# An antibody against a Streptomyces peptidoglycan-binding domain

A phenylalanine sits at the end of a helix, just before a short, glycine-rich loop. It marks the site that an antibody Fv approaches on our target, a peptidoglycan-binding domain-containing protein from an unclassified Streptomyces.

Target sequence: MTVIPSTSGVSAAGIEAQCSLVRASRDLGHAGMNPGTVDGIFGRNSQNAMREFQRWVNRTFGAGSVAEDGLPGPESWPYLRRFF

Starting antibody: VH: EVQLVQSGAEVKKPGASVKVSCKASGYLFELSQMHWVRQAPGQGLEWMGRIKILDDTKNYAQKFQGRVTMTRDTSISTAYMELSRLRSDDTAVYYCARGLMDYWGQGTLVTVSS VL: QSVLTQPPSVSEAPRQRVTISCSGSSSISDDDKFHWYQQLPGKAPKLLIYYDDGRYAGVSDRFSGSKSGTSASLAISGLQSEDEADYYCAASDKSTNTTVFGGGTKLTVL

Every structure here is predicted, and every verdict on binding is computed from those structures rather than measured. Numbering is sequential along each chain. Antibody residues carry VH or VL, and the rest belong to the target. Each mutant is compared with the parent sequence, meaning the best design so far.

## Around Phe61 and Arg59

What happens if we mutate VH Ser32 to Ala and VH Gly99 to Ala? Both graze Phe61, and the glycine also brushes Gly62 and Ala63.

The mutant ranks about level, so the parent sequence stays. VH Ala99 now packs on Phe61 and VH Gln33 gains a backbone hydrogen bond to it, but VH Arg50 and VL Tyr51 lose hydrogen bonds. Gains and losses may cancel.

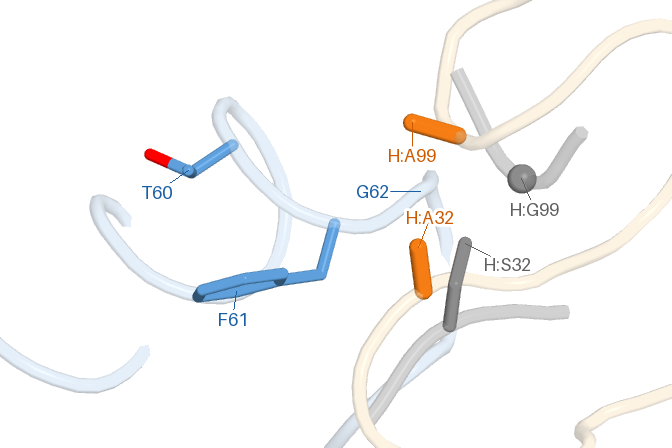
VH Gly99 to Ala and VH Ser32 to Ala beside Thr60, Phe61 and Gly62, with old side chains gray, new ones orange and target residues blue. In every panel, a dashed line is a polar contact in that particular model; the text follows the consensus of the predictions, so the two can differ.

VH Leu100 rests on Arg59 and Gly62, and VL Gly54 just reaches Arg59. How do VH Leu100 to Arg and VL Gly54 to Ala fare?

Computed binding drops sharply, and no reliable pose emerges. A positive charge beside Arg59 is a plausible cause, though either mutation could contribute.

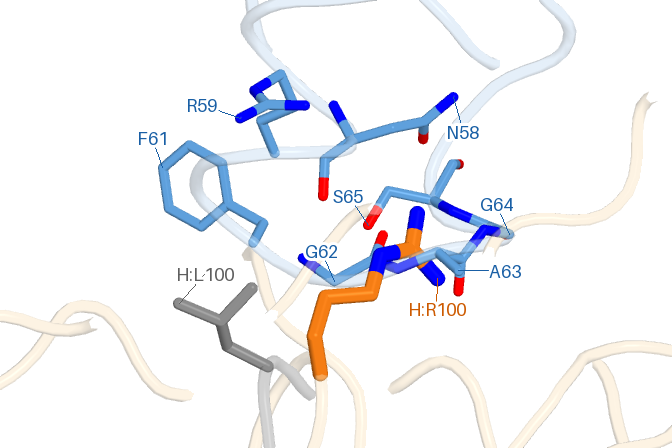
VH Leu100 to Arg, overlaid on the parent's pose near Arg59 and Gly62.

What about VH Lys52 to Arg with VH Leu100 to Met? The lysine hydrogen-bonds to the Ser65 backbone and forms a salt bridge with Glu75, while the leucine lies on Arg59 and Gly62.

This mutant ranks far lower and cannot be placed with confidence. Charge and hydrophobicity are preserved, so shape may matter, but there are no dependable contacts to tell us.

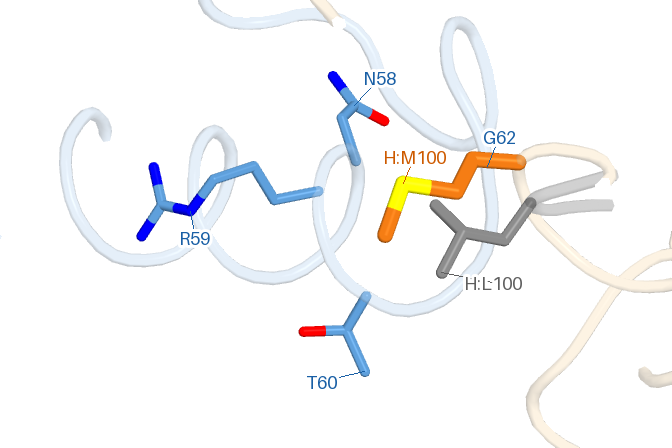
VH Leu100 to Met near Asn58, Arg59, Thr60 and Gly62.

VH Leu31 packs on Phe61, Tyr79 and Arg82, with a backbone hydrogen bond to Tyr79. VL Tyr51 packs on Asn58, Arg59 and Ala63, hydrogen-bonding to the Asn58 and Ala63 backbones. What follows from VH Leu31 to Glu and VL Tyr51 to His?

Predicted binding is much weaker, and the antibody docks differently. VH Glu31 meets His30, close to the like-charged Glu52, while VL His51 contacts Asp27, Arg82 and Phe83. A carboxylate probably suits the leucine's aromatic neighbors poorly.

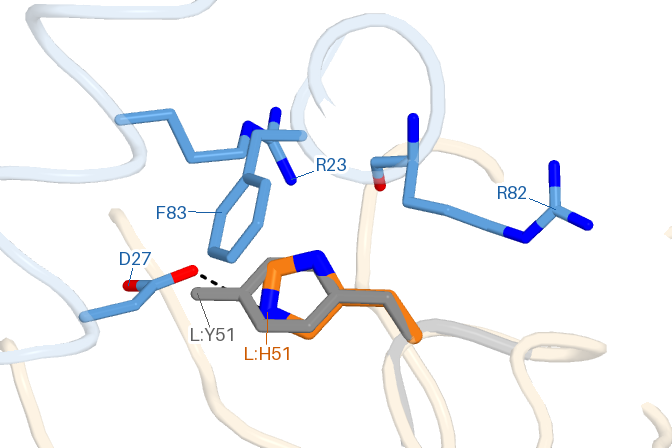
VL Tyr51 to His near Asp27, Arg82 and Phe83, with the two antibodies overlaid.

Where does VH Leu100 to Met lead alongside VL Tyr51 to Ser? Both original side chains lean on Arg59.

The mutant underperforms badly in silico. The pose shifts, VH Met100 only skims Arg59, Thr60 and Gly62, and VL Ser51 holds no lasting contact. Both methionine mutants fare poorly, which casts suspicion on that residue without isolating it.

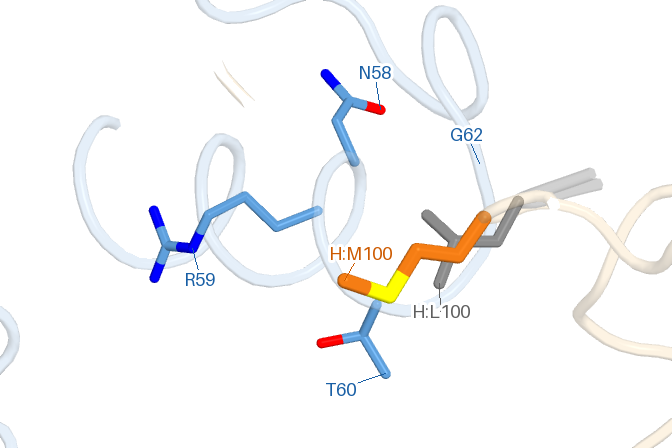
VH Leu100 to Met beside Arg59, Thr60 and Gly62.

How about VH Leu100 to Phe with VL Tyr50 to Phe? This framework tyrosine lightly touches Arg59, where the leucine packs.

Computed binding falls steeply, with no trustworthy pose. A rigid ring at VH 100 may be too bulky for the end of the helix.

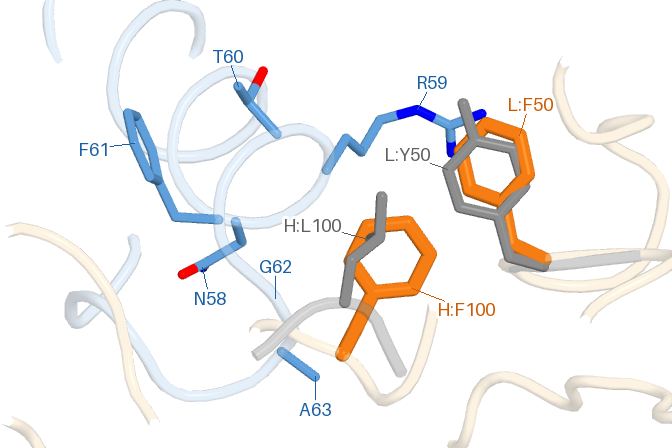
VH Leu100 to Phe and VL Tyr50 to Phe, overlaid on the parent's pose near Arg59 and Gly62.

## The rim of the site

What do VL Tyr50 to Asp and VL Tyr51 to Trp do? The first tyrosine brushes Arg59, and the second both packs and hydrogen-bonds beside it.

Predicted binding is essentially unchanged, and we keep the parent sequence. VL Asp50 finds no steady partner. VL Trp51 still packs on Asn58, Arg59 and Ala63 without the hydrogen bonds, suggesting that those bonds are dispensable.

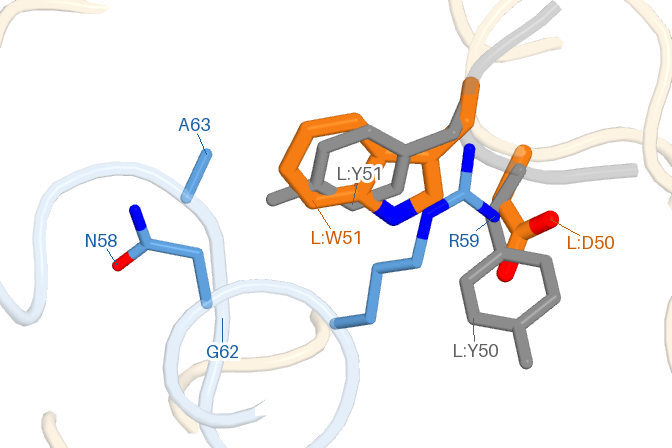
VL Tyr51 to Trp and VL Tyr50 to Asp near Asn58, Arg59 and Ala63.

VH Leu28 grazes Phe61 and Arg82, and VL Gly54 grazes Arg59. What should we expect from VH Leu28 to Arg and VL Gly54 to Ser?

This mutant ranks lower. VL Ser54 gains a hydrogen bond to Arg59, but VH Arg28 lands near Arg82. Repulsion between the arginines may outweigh the new bond.

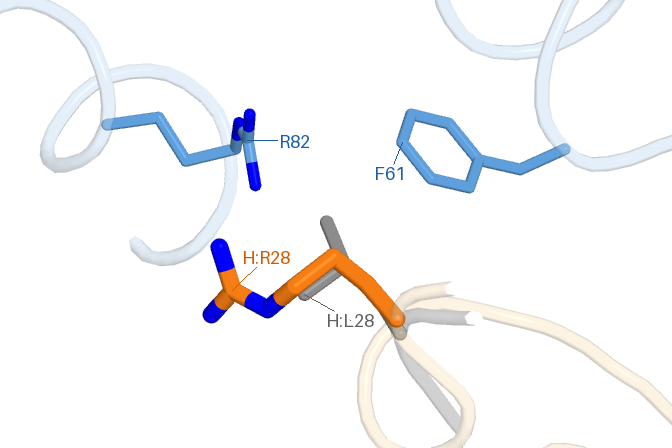
VH Leu28 to Arg beside Phe61 and Arg82.

And VH Leu31 to Trp with VL Ser92 to Val? The leucine sits against Phe61, Tyr79 and Arg82, while the serine just touches Ala63.

The mutant is expected to be a much weaker binder, and its pose is uncertain. Tryptophan may overfill the leucine's place, although the valine cannot be ruled out.

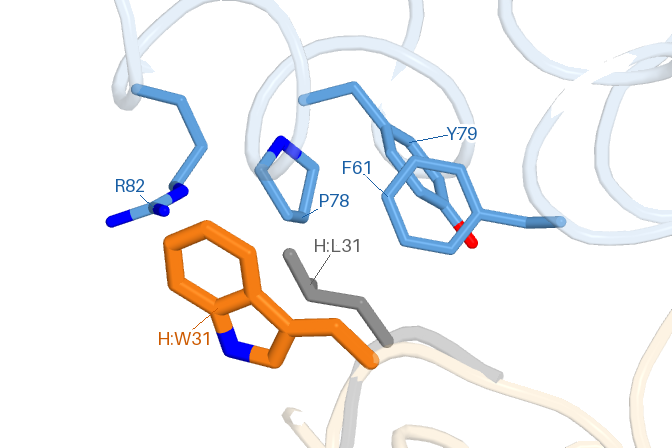
VH Leu31 to Trp, overlaid on the parent's pose near Phe61, Tyr79 and Arg82.

## The backbone from Asn58 to Ser65

What comes of VH Gly99 to Ala with VH Leu100 to Asn? The glycine skims Phe61, Gly62 and Ala63, and the leucine packs on Arg59 and Gly62.

Computed binding goes up, and this mutant becomes the parent sequence. VH Asn100 hydrogen-bonds to the backbones of Asn58, Arg59 and Ala63 and packs on Gly62. VH Ala99 and VH Leu28 pack on Phe61, while VH Lys52 loses its bonds to Ser65 and Glu75. Helix ends expose backbone groups that a small amide can satisfy, which likely helps here, though the asparagine is never tested alone.

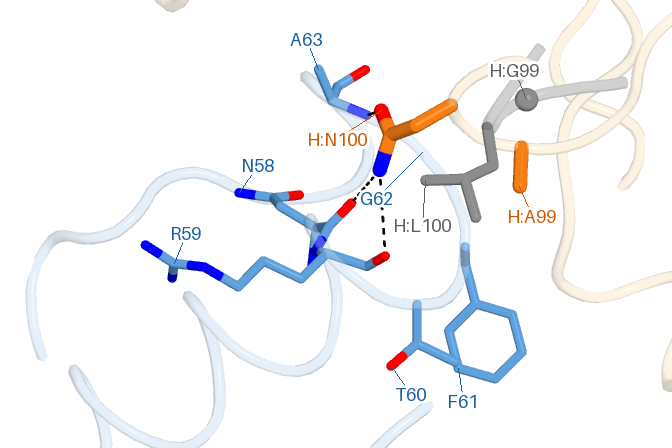
VH Leu100 to Asn and VH Gly99 to Ala against the stretch from Asn58 to Ala63.

In this parent, VH Ser32 grazes Phe61 and VH Arg50 hydrogen-bonds to the Ala63 backbone. How do VH Ser32 to Arg and VH Arg50 to Lys compare?

The mutant ranks much lower. VH Lys50 keeps the bond, VH Arg32 packs on Phe61 and bonds to the Thr60 backbone, and VH Lys52 regains Glu75. However, VH Leu28 loses its packing and VH Gln33 its backbone bond to Phe61. The long arginine may unsettle its own loop.

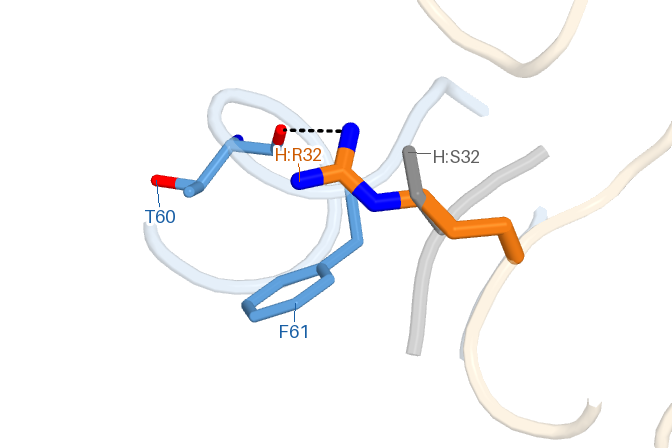
VH Ser32 to Arg beside Thr60 and Phe61.

VH Gln33 hydrogen-bonds to Phe61, Gly62, Ala63 and Ser65, next to where VH Arg50 holds Ala63. What about VH Gln33 to Tyr and VH Arg50 to Tyr?

Predicted binding is far weaker, with no convincing pose. Two rings may crowd the target's loop.

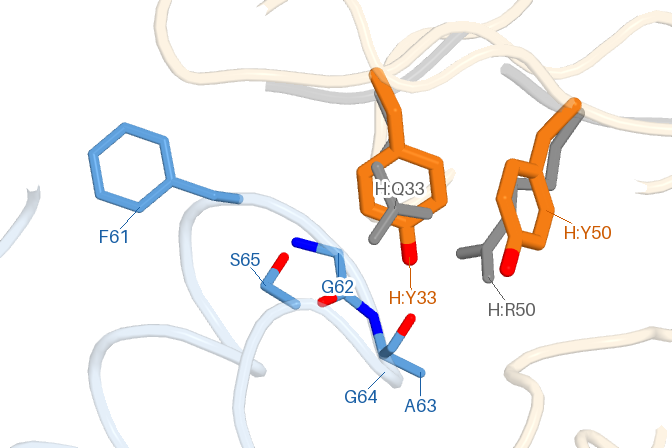
VH Gln33 to Tyr and VH Arg50 to Tyr, overlaid on the parent's pose along Phe61 to Ser65.

Now take VH Gln33 to Ile and VL Ser92 to Phe. What happens when we replace that hydrogen-bonding glutamine and the serine that brushes Ala63?

The mutant outperforms the parent sequence in silico and replaces it. VH Ile33 gives up the side-chain hydrogen bonds but keeps the backbone bond to Phe61 and the packing on Gly62. VL Phe92 lies on Ala63 and Gly64, and VH Lys52 regains Ser65. Such small target residues leave a surface that nonpolar side chains can cover closely, which may explain the pair's gain.

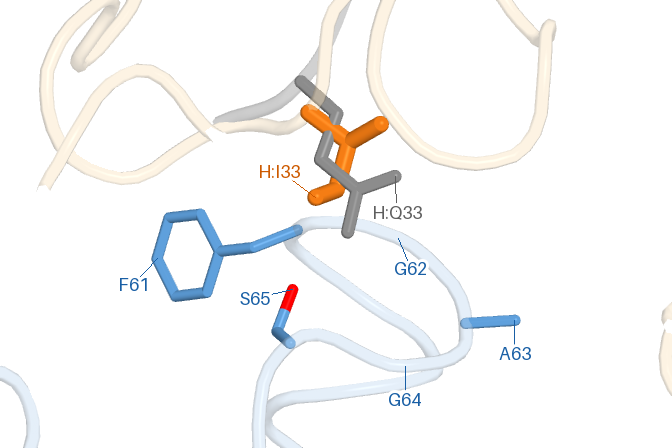
VH Gln33 to Ile beside the stretch from Phe61 to Ser65.

How do VH Ser32 to Ile and VH Asn100 to Thr fare? The serine grazes Phe61, and the asparagine bonds to the Asn58, Arg59 and Ala63 backbones.

Computed binding goes down a long way. VH Ile32 packs on Phe61, but VH Leu28 loses its hold there, and VH Thr100 only brushes Asn58, Arg59 and Gly62. Threonine probably lacks the reach and geometry to replace the amide's bonds.

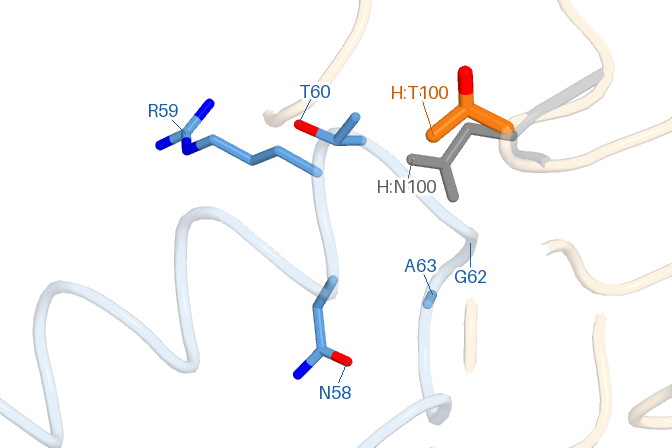
VH Asn100 to Thr near Asn58, Arg59, Gly62 and Ala63.

VH Arg50 bonds to the Ala63 backbone, and VL Phe92 covers Ala63 and Gly64. What do VH Arg50 to Tyr and VL Phe92 to Trp bring?

The mutant ranks far below its parent and has no dependable pose. Both mutants carrying VH Tyr50 end this way, hinting that the arginine matters, though tryptophan could also be too large.

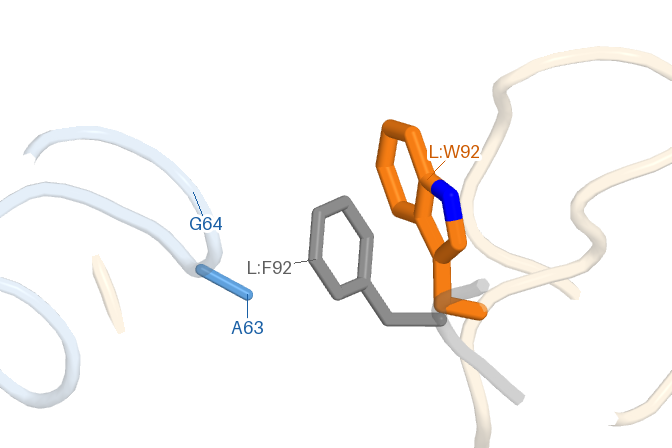
VL Phe92 to Trp, overlaid on the parent's pose near Ala63 and Gly64.

## The helical flanks

What is the effect of VH Ser32 to Thr with VL Tyr51 to Gln? The serine lightly touches Phe61, and the tyrosine packs on Asn58 and Arg59.

Predicted binding holds about steady, and the parent sequence remains. VH Thr32 packs on Phe61 and VH Leu31 regains Arg82, while VL Gln51 makes no stable contact. Either the tyrosine contributes little here, or the added packing offsets its loss.

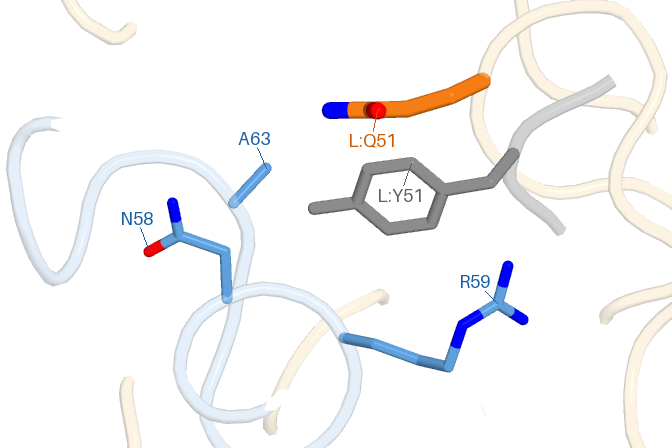
VL Tyr51 to Gln near Asn58, Arg59 and Ala63.

VH Leu31 packs on Phe61 and Tyr79, and VL Phe92 on Ala63 and Gly64. Where do VH Leu31 to Tyr and VL Phe92 to Asp take us?

This mutant is expected to be a far weaker binder. VH Tyr31 keeps the leucine's contacts and adds Arg82 and Phe83, but VH Leu28 loses Arg82 and VL Asp92 packs only on Ala63. Swapping a ring for a poorly partnered charge may cost more than the added contacts repay.

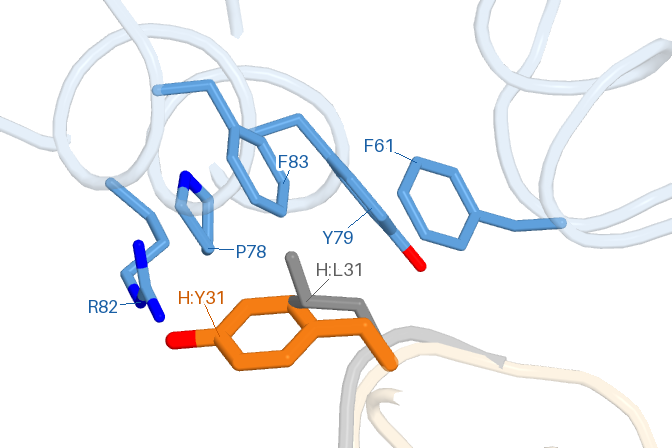
VH Leu31 to Tyr among Phe61, Tyr79, Arg82 and Phe83.

## The site as a whole

The best design carries VH Gln33 to Ile, VH Gly99 to Ala, VH Leu100 to Asn and VL Ser92 to Phe. It ranks higher than the starting antibody, and its interface is predicted with confidence.

Final antibody: VH: EVQLVQSGAEVKKPGASVKVSCKASGYLFELSIMHWVRQAPGQGLEWMGRIKILDDTKNYAQKFQGRVTMTRDTSISTAYMELSRLRSDDTAVYYCARANMDYWGQGTLVTVSS VL: QSVLTQPPSVSEAPRQRVTISCSGSSSISDDDKFHWYQQLPGKAPKLLIYYDDGRYAGVSDRFSGSKSGTSASLAISGLQSEDEADYYCAAFDKSTNTTVFGGGTKLTVL

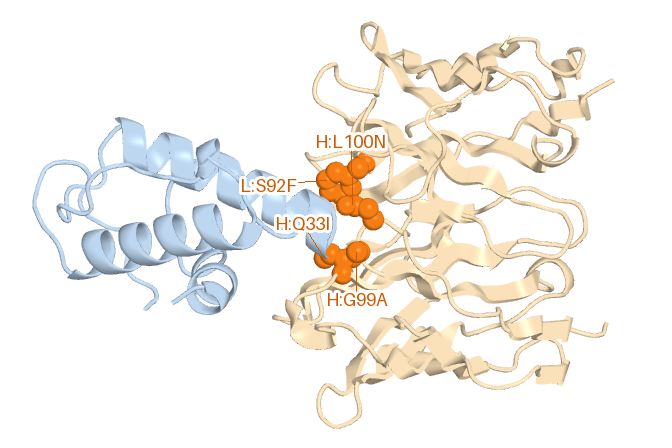
The final complex, with the target pale blue, the antibody pale orange and side chains that differ from the start as orange spheres.

So what does this target want? Around Phe61, the predictions favor modest nonpolar side chains: leucines at VH 28 and VH 31, alanine at VH 99, and something small at VH 32. At the helix end, they favor asparagine at VH 100, bonding to exposed backbone. Along the loop, they favor isoleucine at VH 33 together with phenylalanine at VL 92, while VH Arg50 and VH Lys52 hold the backbone. VL 50 and VL 51 appear more forgiving, and the Glu75 salt bridge seems optional.

Since mutations come in pairs, the warnings are inferences. The predictions disfavor positive charge beside Arg59 or Arg82, acids at VH 31 or VL 92, and aromatic rings at VH 31, 33, 50 or 100.